# A nanobody against a TGS domain

A glutamine on one of the target's helices sat at the meeting point of two nanobody loops, CDR1 and CDR2. Acidic side chains lay beside it, and a largely nonpolar stretch of strand and loop ran nearby. The target was a TGS domain-containing protein from Anaerolineae, and the sequence used may represent just one domain of it.

Target: MRFLEVHLTLHGILRDYLPRPAKGKTTLTLPEGATIEDVCEQLKIKQTVSAAVGGVQVENNHVLQDGDEVQMFRMIGGG

Starting nanobody (VHH): QVQLVESGGGSVQPGGSLRLSCVVSGYTSNLFLSGWFRQVPGKGLEWVSGILTVSGRAYYADSVKGRFTISQDNAKNTVYLQMNSLKPEDTAMYYCAAVLWDYDTGKPPTYWGKGTQVTVSS

Co-folded model of the target and the binder:
Amino acid sequence: MRFLEVHLTLHGILRDYLPRPAKGKTTLTLPEGATIEDVCEQLKIKQTVSAAVGGVQVENNHVLQDGDEVQMFRMIGGG
Amino acid sequence: QVQLVESGGGSVQPGGSLRLSCVVSGYTSNLFLSGWFRQVPGKGLEWVSGILTVSGRAYYADSVKGRFTISQDNAKNTVYLQMNSLKPEDTAMYYCAAVLWDYDTGKPPTYWGKGTQVTVSS
């Protein structure tokens, strides 16, 4: 299937981009080729984030794969 | 209830063009991702194209890049697939799919249309 499923966890203040019952976690359905940046745009996250996939830090242009475990953090010191 | 209605299918000769439309009705305003899939006789379901509704960013399977264009009109909850330079191998039933943004479930539901037939033959 070329719609991908990724499991997103937002940490700290980023949790405010999801409803409270979600507790900062959601499953997203994305097209093949979607990136970390696409997730941010879709969730209307305008601030700069730090992202990890499978516990490994990635750049925001990282292309996602089906089943990816994505975590996002507010950038330290910037804000 | 969410309903997807495809239209615009038909028969064309190789090299021709068709434009598919998909209207999403029912629950409004939460459309997250729209796309097109196709089923070729004797094969499973194949993804063709997708569009993220907020960014408008479009994605394509390699087999259709450069020939097909997906677009949307969010005011009408409608997604389009412009198919140019059609080939006999594009013959398939084309299905619209829509994913609504539902934070309350652990898995956002995908809704499907009934399909519209595209036939490319000389």

Nothing was assayed: all structures and all effects on binding are a model's predictions. Each candidate was made from the best design so far, the incumbent, and compared with it. Mutations were always in the nanobody, and residues are numbered sequentially along each chain, not by an antibody scheme.

## CDR1 and CDR2 along the target's helix

It seemed that Phe32→Tyr, when placed in the starting design, was unfavorable to predicted binding. In CDR1, Phe32 had rested against the target's Leu28 and Gln42, with its backbone hydrogen-bonded to Gln42. The candidate could not be placed reliably on the target. Tyrosine adds only a hydroxyl, which may have found neither room nor a partner near the leucine.

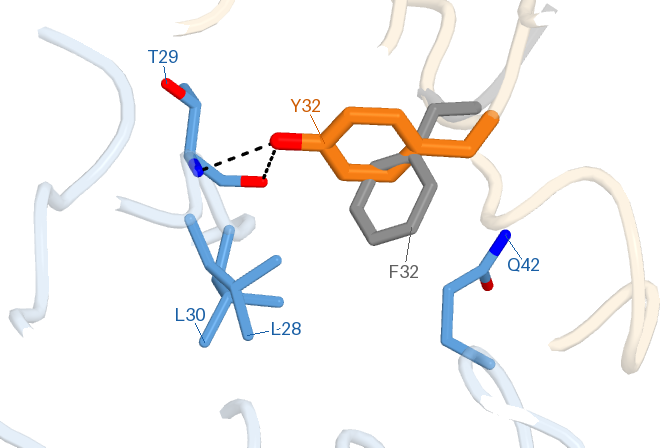
Phe32→Tyr beside the target's Leu28, Thr29, Leu30 and Gln42, with the old side chain in gray, the new one in orange and target residues in blue, as in all close-ups. The close-ups each come from a single predicted structure, whose polar contacts are dashed; the text follows the consensus of the predictions, so the two can differ.

The Leu52→Val variant was predicted to bind much less strongly than the incumbent. Leu52 of CDR2 had bridged the target's Pro31, Asp38 and Gln42, whereas the valine version yielded no trustworthy complex. Valine is shorter and branches next to the backbone, so it probably could not span the gap between the target's loop and helix.

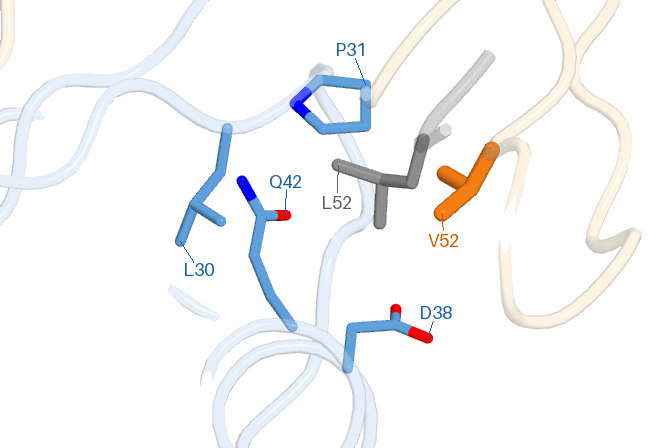
Leu52→Val with the target's Leu30, Pro31, Asp38 and Gln42.

When introduced into this binder, Leu33→Phe + Tyr103→Phe severely impaired modelled binding. Leu33 of CDR1 had nestled among the target's Phe3, Thr29, Leu30 and Pro31, while Tyr103 of CDR3 lay against its Leu18 and Pro19. No dependable binding geometry emerged. A ring may have crowded the leucine's niche, or the tyrosine hydroxyl may have mattered; the pair could not separate these explanations.

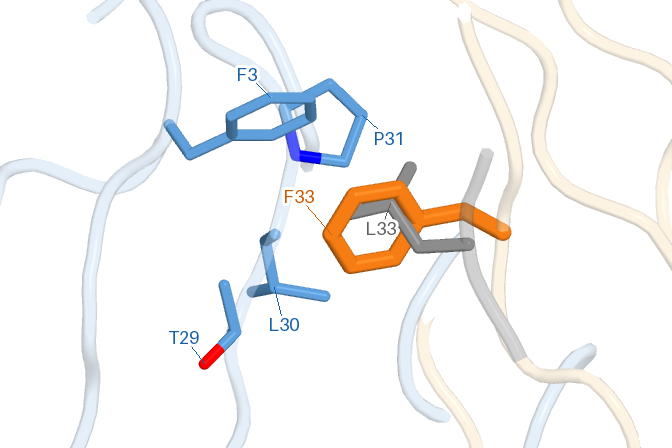
Leu33→Phe among the target's Phe3, Thr29, Leu30 and Pro31.

In the incumbent, Val54→Ile + Gly106→Ala appeared favorable to computed binding. Ile54 in CDR2 kept valine's packing and backbone hydrogen bond with the target's Gln42, and also reached its Lys44. In CDR3, Gly106 had made a backbone hydrogen bond to the target's Thr27, which alanine only grazed. The binder's Leu52 also lost touch with the target's Asp38. The larger nonpolar surface of isoleucine may have helped, but neither mutation was tested alone. Both were carried forward.

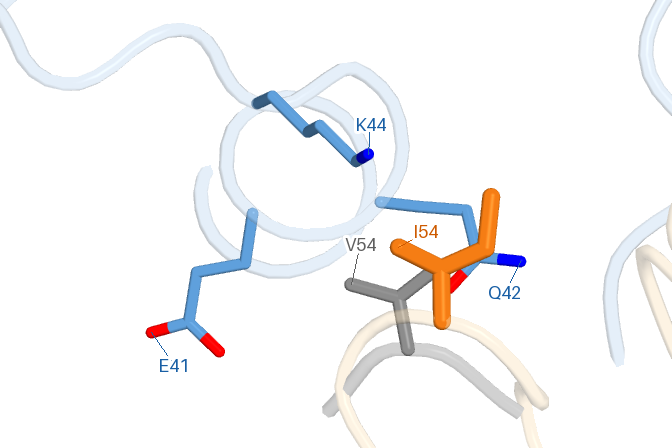
Val54→Ile near the target's Glu41, Gln42 and Lys44.

The Ser55→Pro variant was expected to bind far more weakly than the new incumbent. The backbone of Ser55, in CDR2, had been hydrogen-bonded to the target's Gln42, and with proline the model found no convincing fit. Proline lacks an amide hydrogen and restricts backbone angles, either of which could have disrupted this turn.

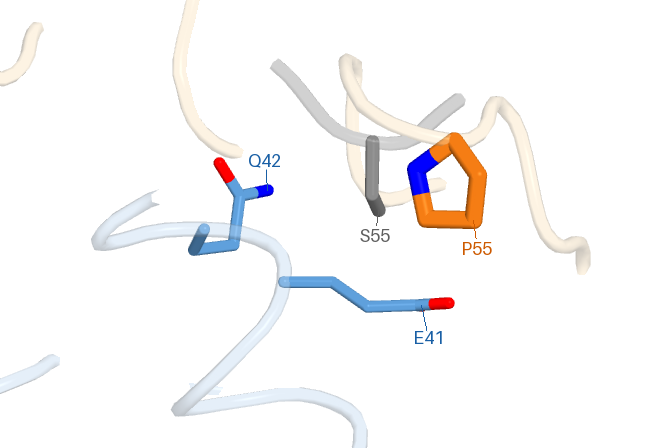
Ser55→Pro next to the target's Glu41 and Gln42.

## The base of CDR3 and the surface around the target's Pro31

Introducing Pro109→Ser improved predicted binding. Neither residue made a lasting contact with the target from this position late in CDR3. Elsewhere, the binder's Leu52 regained the target's Asp38, and the backbone of its Ala106 formed a hydrogen bond to the target's Thr26, while its Lys107 left the target's Glu5. Removing a rigid proline perhaps let the loop settle differently. This candidate became the incumbent.

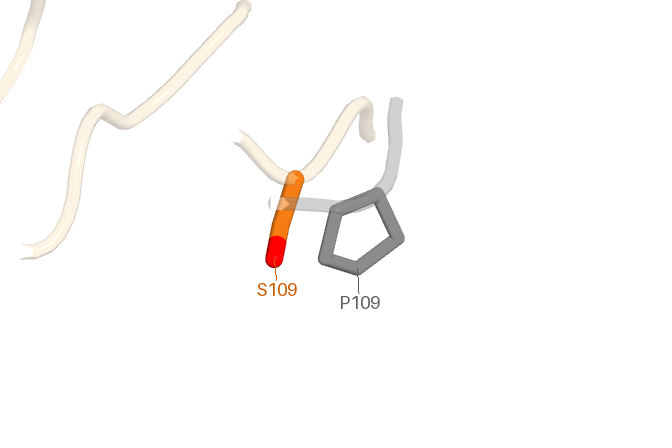
Pro109→Ser, with no target residue close enough to be drawn.

It seemed that Leu52→Thr + Tyr59→Phe was highly unfavorable to modelled binding. Leu52 had been bridging the target's Pro31, Asp38 and Gln42. Tyr59, also in CDR2, had covered the target's Pro31, Gly33 and Ala34 and hydrogen-bonded to its Asp38. The candidate's position on the target was uncertain. Threonine is as short as valine, so position 52 might explain the result by itself, although phenylalanine also removed the hydroxyl suited to the aspartate.

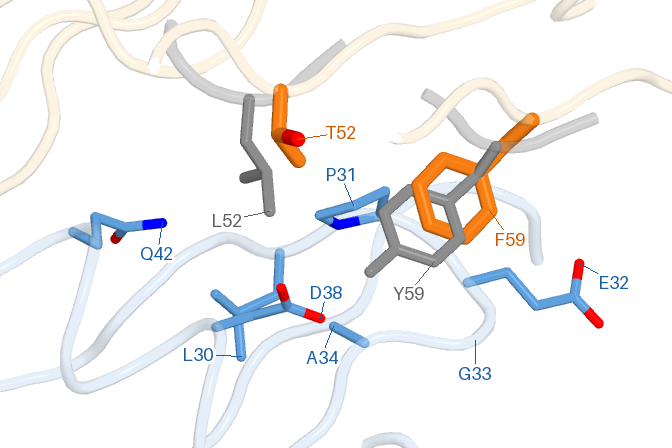
Leu52→Thr + Tyr59→Phe with the target's Leu30 through Ala34, Asp38 and Gln42.

The Ser34→Phe variant was predicted to bind about as strongly as the incumbent. Serine and phenylalanine alike only brushed the target's Phe3 from this CDR1 position. The added ring evidently found little target surface to cover, and serine was retained.

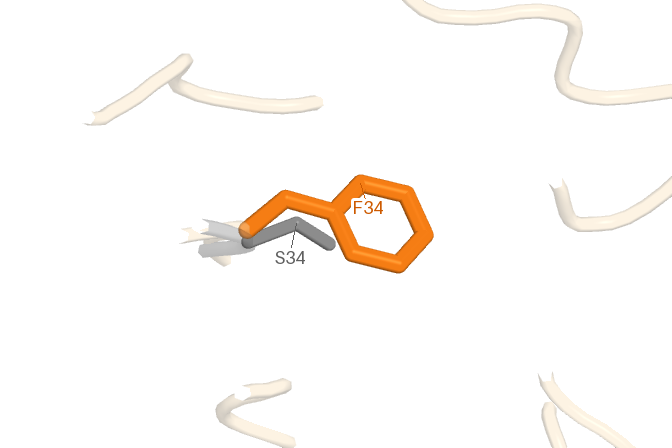
Ser34→Phe, with no target residue within drawing range.

When introduced alone, Tyr59→Gly impaired computed binding. The ring's coverage of the target's Pro31, Gly33 and Ala34 disappeared, along with the hydrogen bond to its Asp38; glycine merely skimmed Pro31 and Glu32. The binder's Arg57 gained packing against the target's Ala34 and Asp38, and its Leu52 reached the target's Leu30. These adjustments apparently could not replace a flat ring with a polar tip.

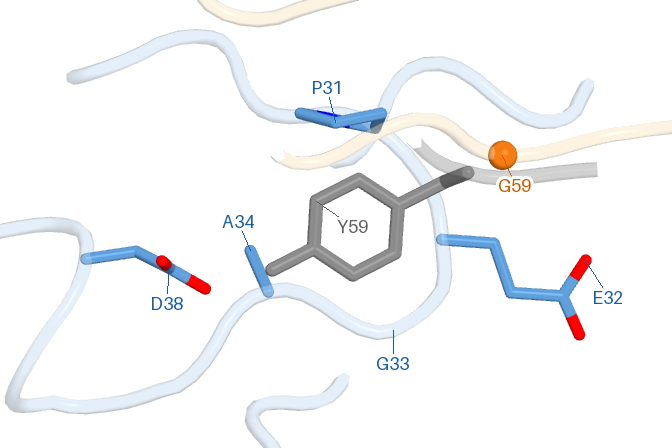
Tyr59→Gly over the target's Pro31, Glu32, Gly33, Ala34 and Asp38.

Placed in the incumbent, Leu52→Arg + Val99→Gly seemed very unfavorable to predicted binding. Besides replacing the leucine between the target's Pro31 and helix, it removed a CDR3 side chain that had leaned on the target's Phe3 and Thr29. No credible complex resulted. Despite the nearby acids, arginine may have been too long and polar for the leucine's place, and glycine may have left a cavity. Their separate effects remained unknown.

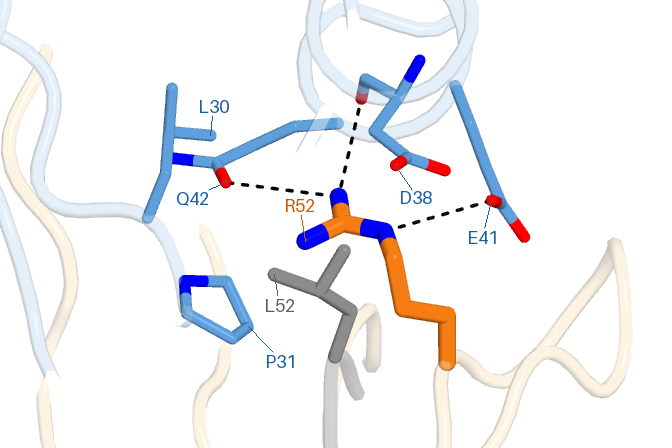
Leu52→Arg with the target's Leu30, Pro31, Asp38, Glu41 and Gln42.

## The CDR3 aromatics and neighboring loop positions

The Trp101→Tyr variant was predicted to bind more strongly than the incumbent. In CDR3, tryptophan had contacted the target's Leu18, Thr26, Leu28 and Leu43, with a hydrogen bond to Thr26. Tyrosine kept that bond and the packing on Leu28 and Leu43, but gave up Leu18. Meanwhile the binder's Tyr103 left the target's Pro19 and hydrogen-bonded to the backbone of its Gln42. The smaller ring may have allowed its neighbor to reach the helix. Tyr101 was carried forward.

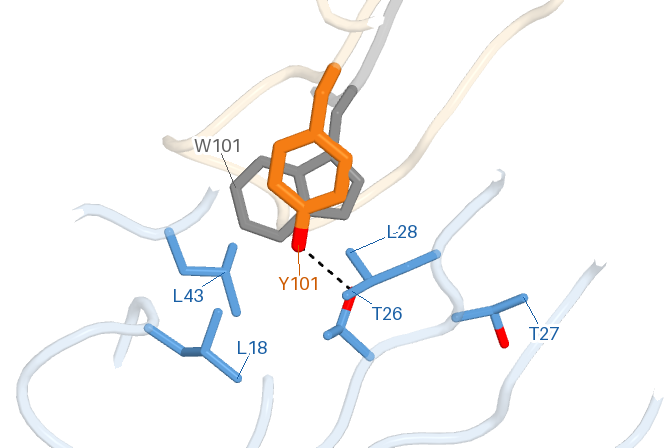
Trp101→Tyr among the target's Leu18, Thr26, Thr27, Leu28 and Leu43.

When introduced into this binder, Asn30→Asp had no appreciable effect on modelled binding. Neither side chain engaged the target consistently from this CDR1 position. The added negative charge apparently found no firm partner, even with the target's Lys44 in the vicinity, and asparagine stayed.

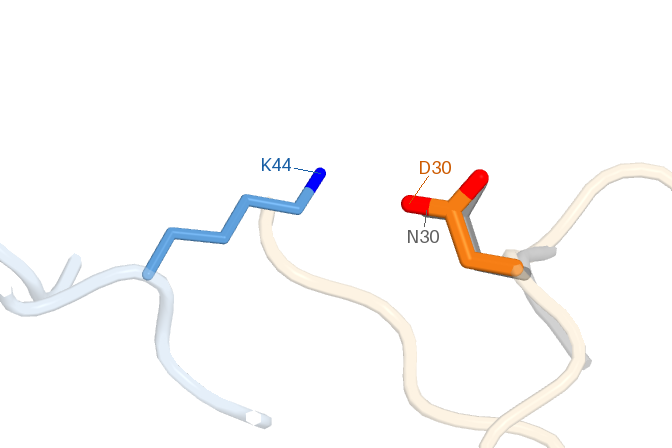
Asn30→Asp and the target's Lys44.

It seemed that Ile54→Asn was unfavorable to computed binding. Asparagine preserved isoleucine's packing and backbone hydrogen bond with the target's Gln42, and added a bond to that residue's backbone, so the contacts alone did not explain the decline. A polar amide must shed water to form such a bond, and that cost may have outweighed the gain.

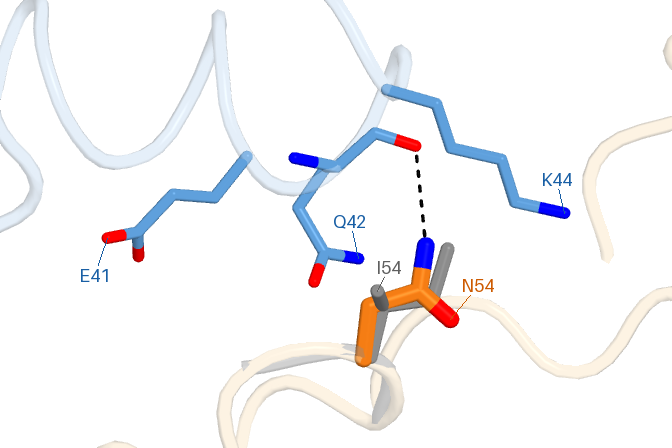
Ile54→Asn near the target's Glu41, Gln42 and Lys44.

The Ser34→Thr variant was expected to bind about as well as the incumbent. Like serine, and phenylalanine earlier, threonine made only glancing contact with the target's Phe3. Side-chain size seemed to matter little here, and the mutation was not kept.

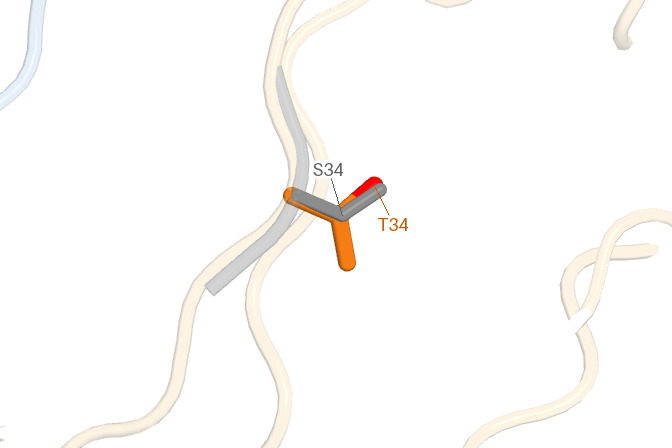
Ser34→Thr, with no target residue near enough to appear.

Introducing Ser34→Gly + Tyr103→Asp greatly impaired predicted binding. Gly34 remained marginal to the target's Phe3. Asp103 lost tyrosine's hydrogen bond to the backbone of the target's Gln42 and scarcely reached its Pro19. The binder's Tyr101 also shifted, abandoning the target's Thr26 and Leu43 for hydrogen bonds to the backbone of its Thr27 and Thr29. The short, charged aspartate was the likelier cause, given the earlier tolerance at position 34, but glycine could also have loosened the nanobody's structure.

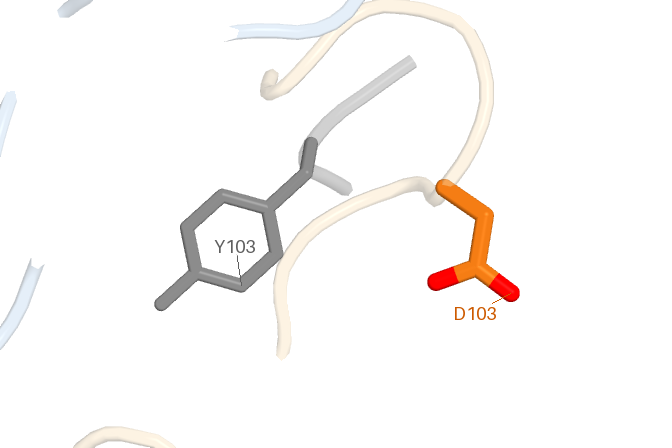
Tyr103→Asp, with the old binder laid onto the new pose and no target residue close enough to be drawn.

## The target's acidic patch and the strand facing CDR3

In the incumbent, Arg57→Tyr appeared strongly unfavorable to modelled binding. Arg57 of CDR2 had formed salt bridges with the target's Asp38 and Glu41, and the tyrosine version could not be docked with any certainty. A neutral ring cannot balance neighboring carboxylates, so the lost positive charge was a plausible cause.

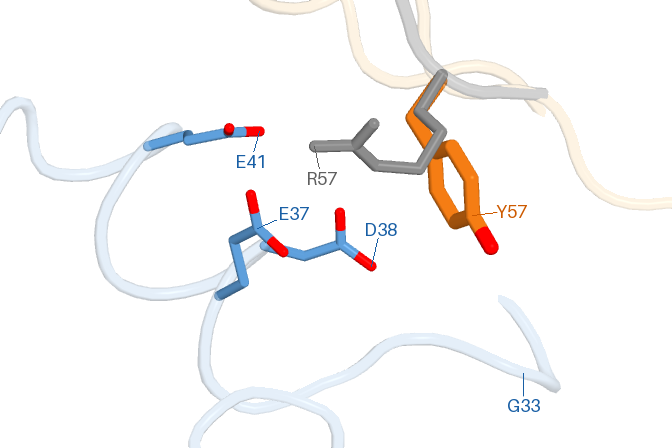
Arg57→Tyr, with the variant laid onto the earlier design's pose, beside the target's Gly33, Glu37, Asp38 and Glu41.

The Ala106→Gln variant was predicted to bind much less strongly than the incumbent. Alanine had sat against the target's Pro19 while its backbone hydrogen-bonded to the target's Thr26. With glutamine, no reliable arrangement was found. Such a close backbone approach probably left too little space for a long polar side chain.

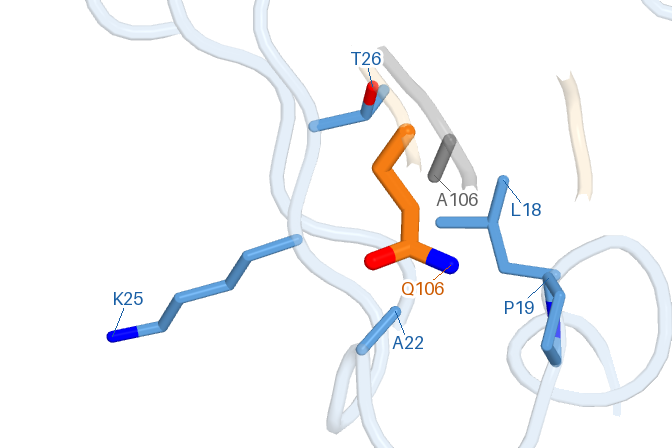
Ala106→Gln with the target's Leu18, Pro19, Ala22, Lys25 and Thr26.

When introduced into this binder, Pro108→Ser improved computed binding. Both residues lay only lightly against the target's Thr27 and Thr29, so direct contacts offered no explanation. As at neighboring position 109, releasing a proline's constraint may have helped CDR3 fit. The mutation was kept.

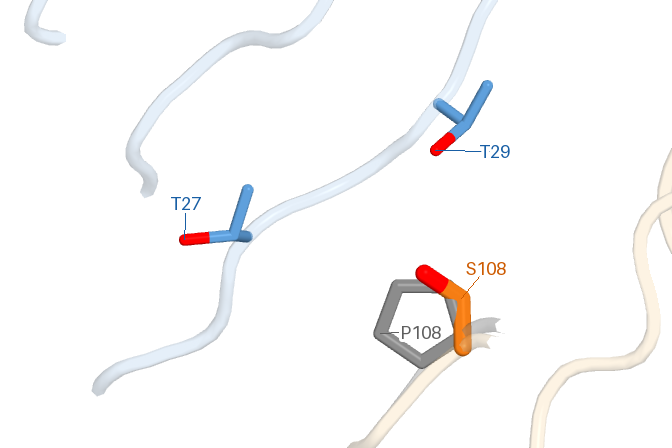
Pro108→Ser beside the target's Thr27 and Thr29.

## The assembled interface

The best design overall carried Val54→Ile + Trp101→Tyr + Gly106→Ala + Pro108→Ser + Pro109→Ser. It was predicted to bind far better than the starting nanobody, and its interface was modelled with confidence.

Final nanobody: QVQLVESGGGSVQPGGSLRLSCVVSGYTSNLFLSGWFRQVPGKGLEWVSGILTISGRAYYADSVKGRFTISQDNAKNTVYLQMNSLKPEDTAMYYCAAVLYDYDTAKSSTYWGKGTQVTVSS

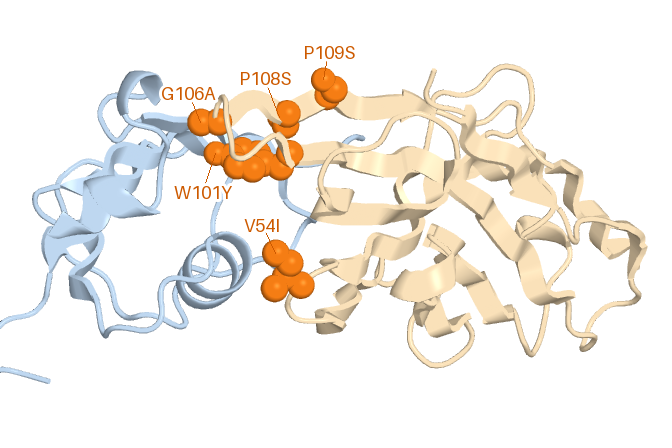
The whole final complex, with the target in pale blue, the binder in pale orange and side chains that differ from the start as orange spheres.

## What the target asks of a binder

Around the target's Gln42, the predictions favored backbone hydrogen bonds from binder positions 32, 54 and 55, with phenylalanine at 32, an aliphatic residue at 54 and serine rather than proline at 55. Leucine suited position 52, between that helix and the target's Pro31; every candidate replacing it fared much worse, though only valine was tested alone. The acidic patch of Glu37, Asp38 and Glu41 favored the binder's Arg57, with its Tyr59 covering the adjacent loop and bonding to Asp38.

The target's Phe3 and the stretch from Thr29 to Pro31 were met by nonpolar binder residues: Leu33, Val99 and the framework's Phe37 and Trp47, none of which was varied alone. In CDR3, the predictions favored tyrosine at 101, joining the target's Thr26 to its Leu28 and Leu43, and probably tyrosine at 103, reaching the Gln42 backbone. They also favored a small residue at 106 and serine over proline at 108 and 109.

Binder positions 30 and 34 offered little to gain from the single mutations tried. The predictions argued against adding a hydroxyl at 32, shortening 52, placing a polar amide at 54, removing the charge at 57 or the ring at 59, and putting a long side chain at 106.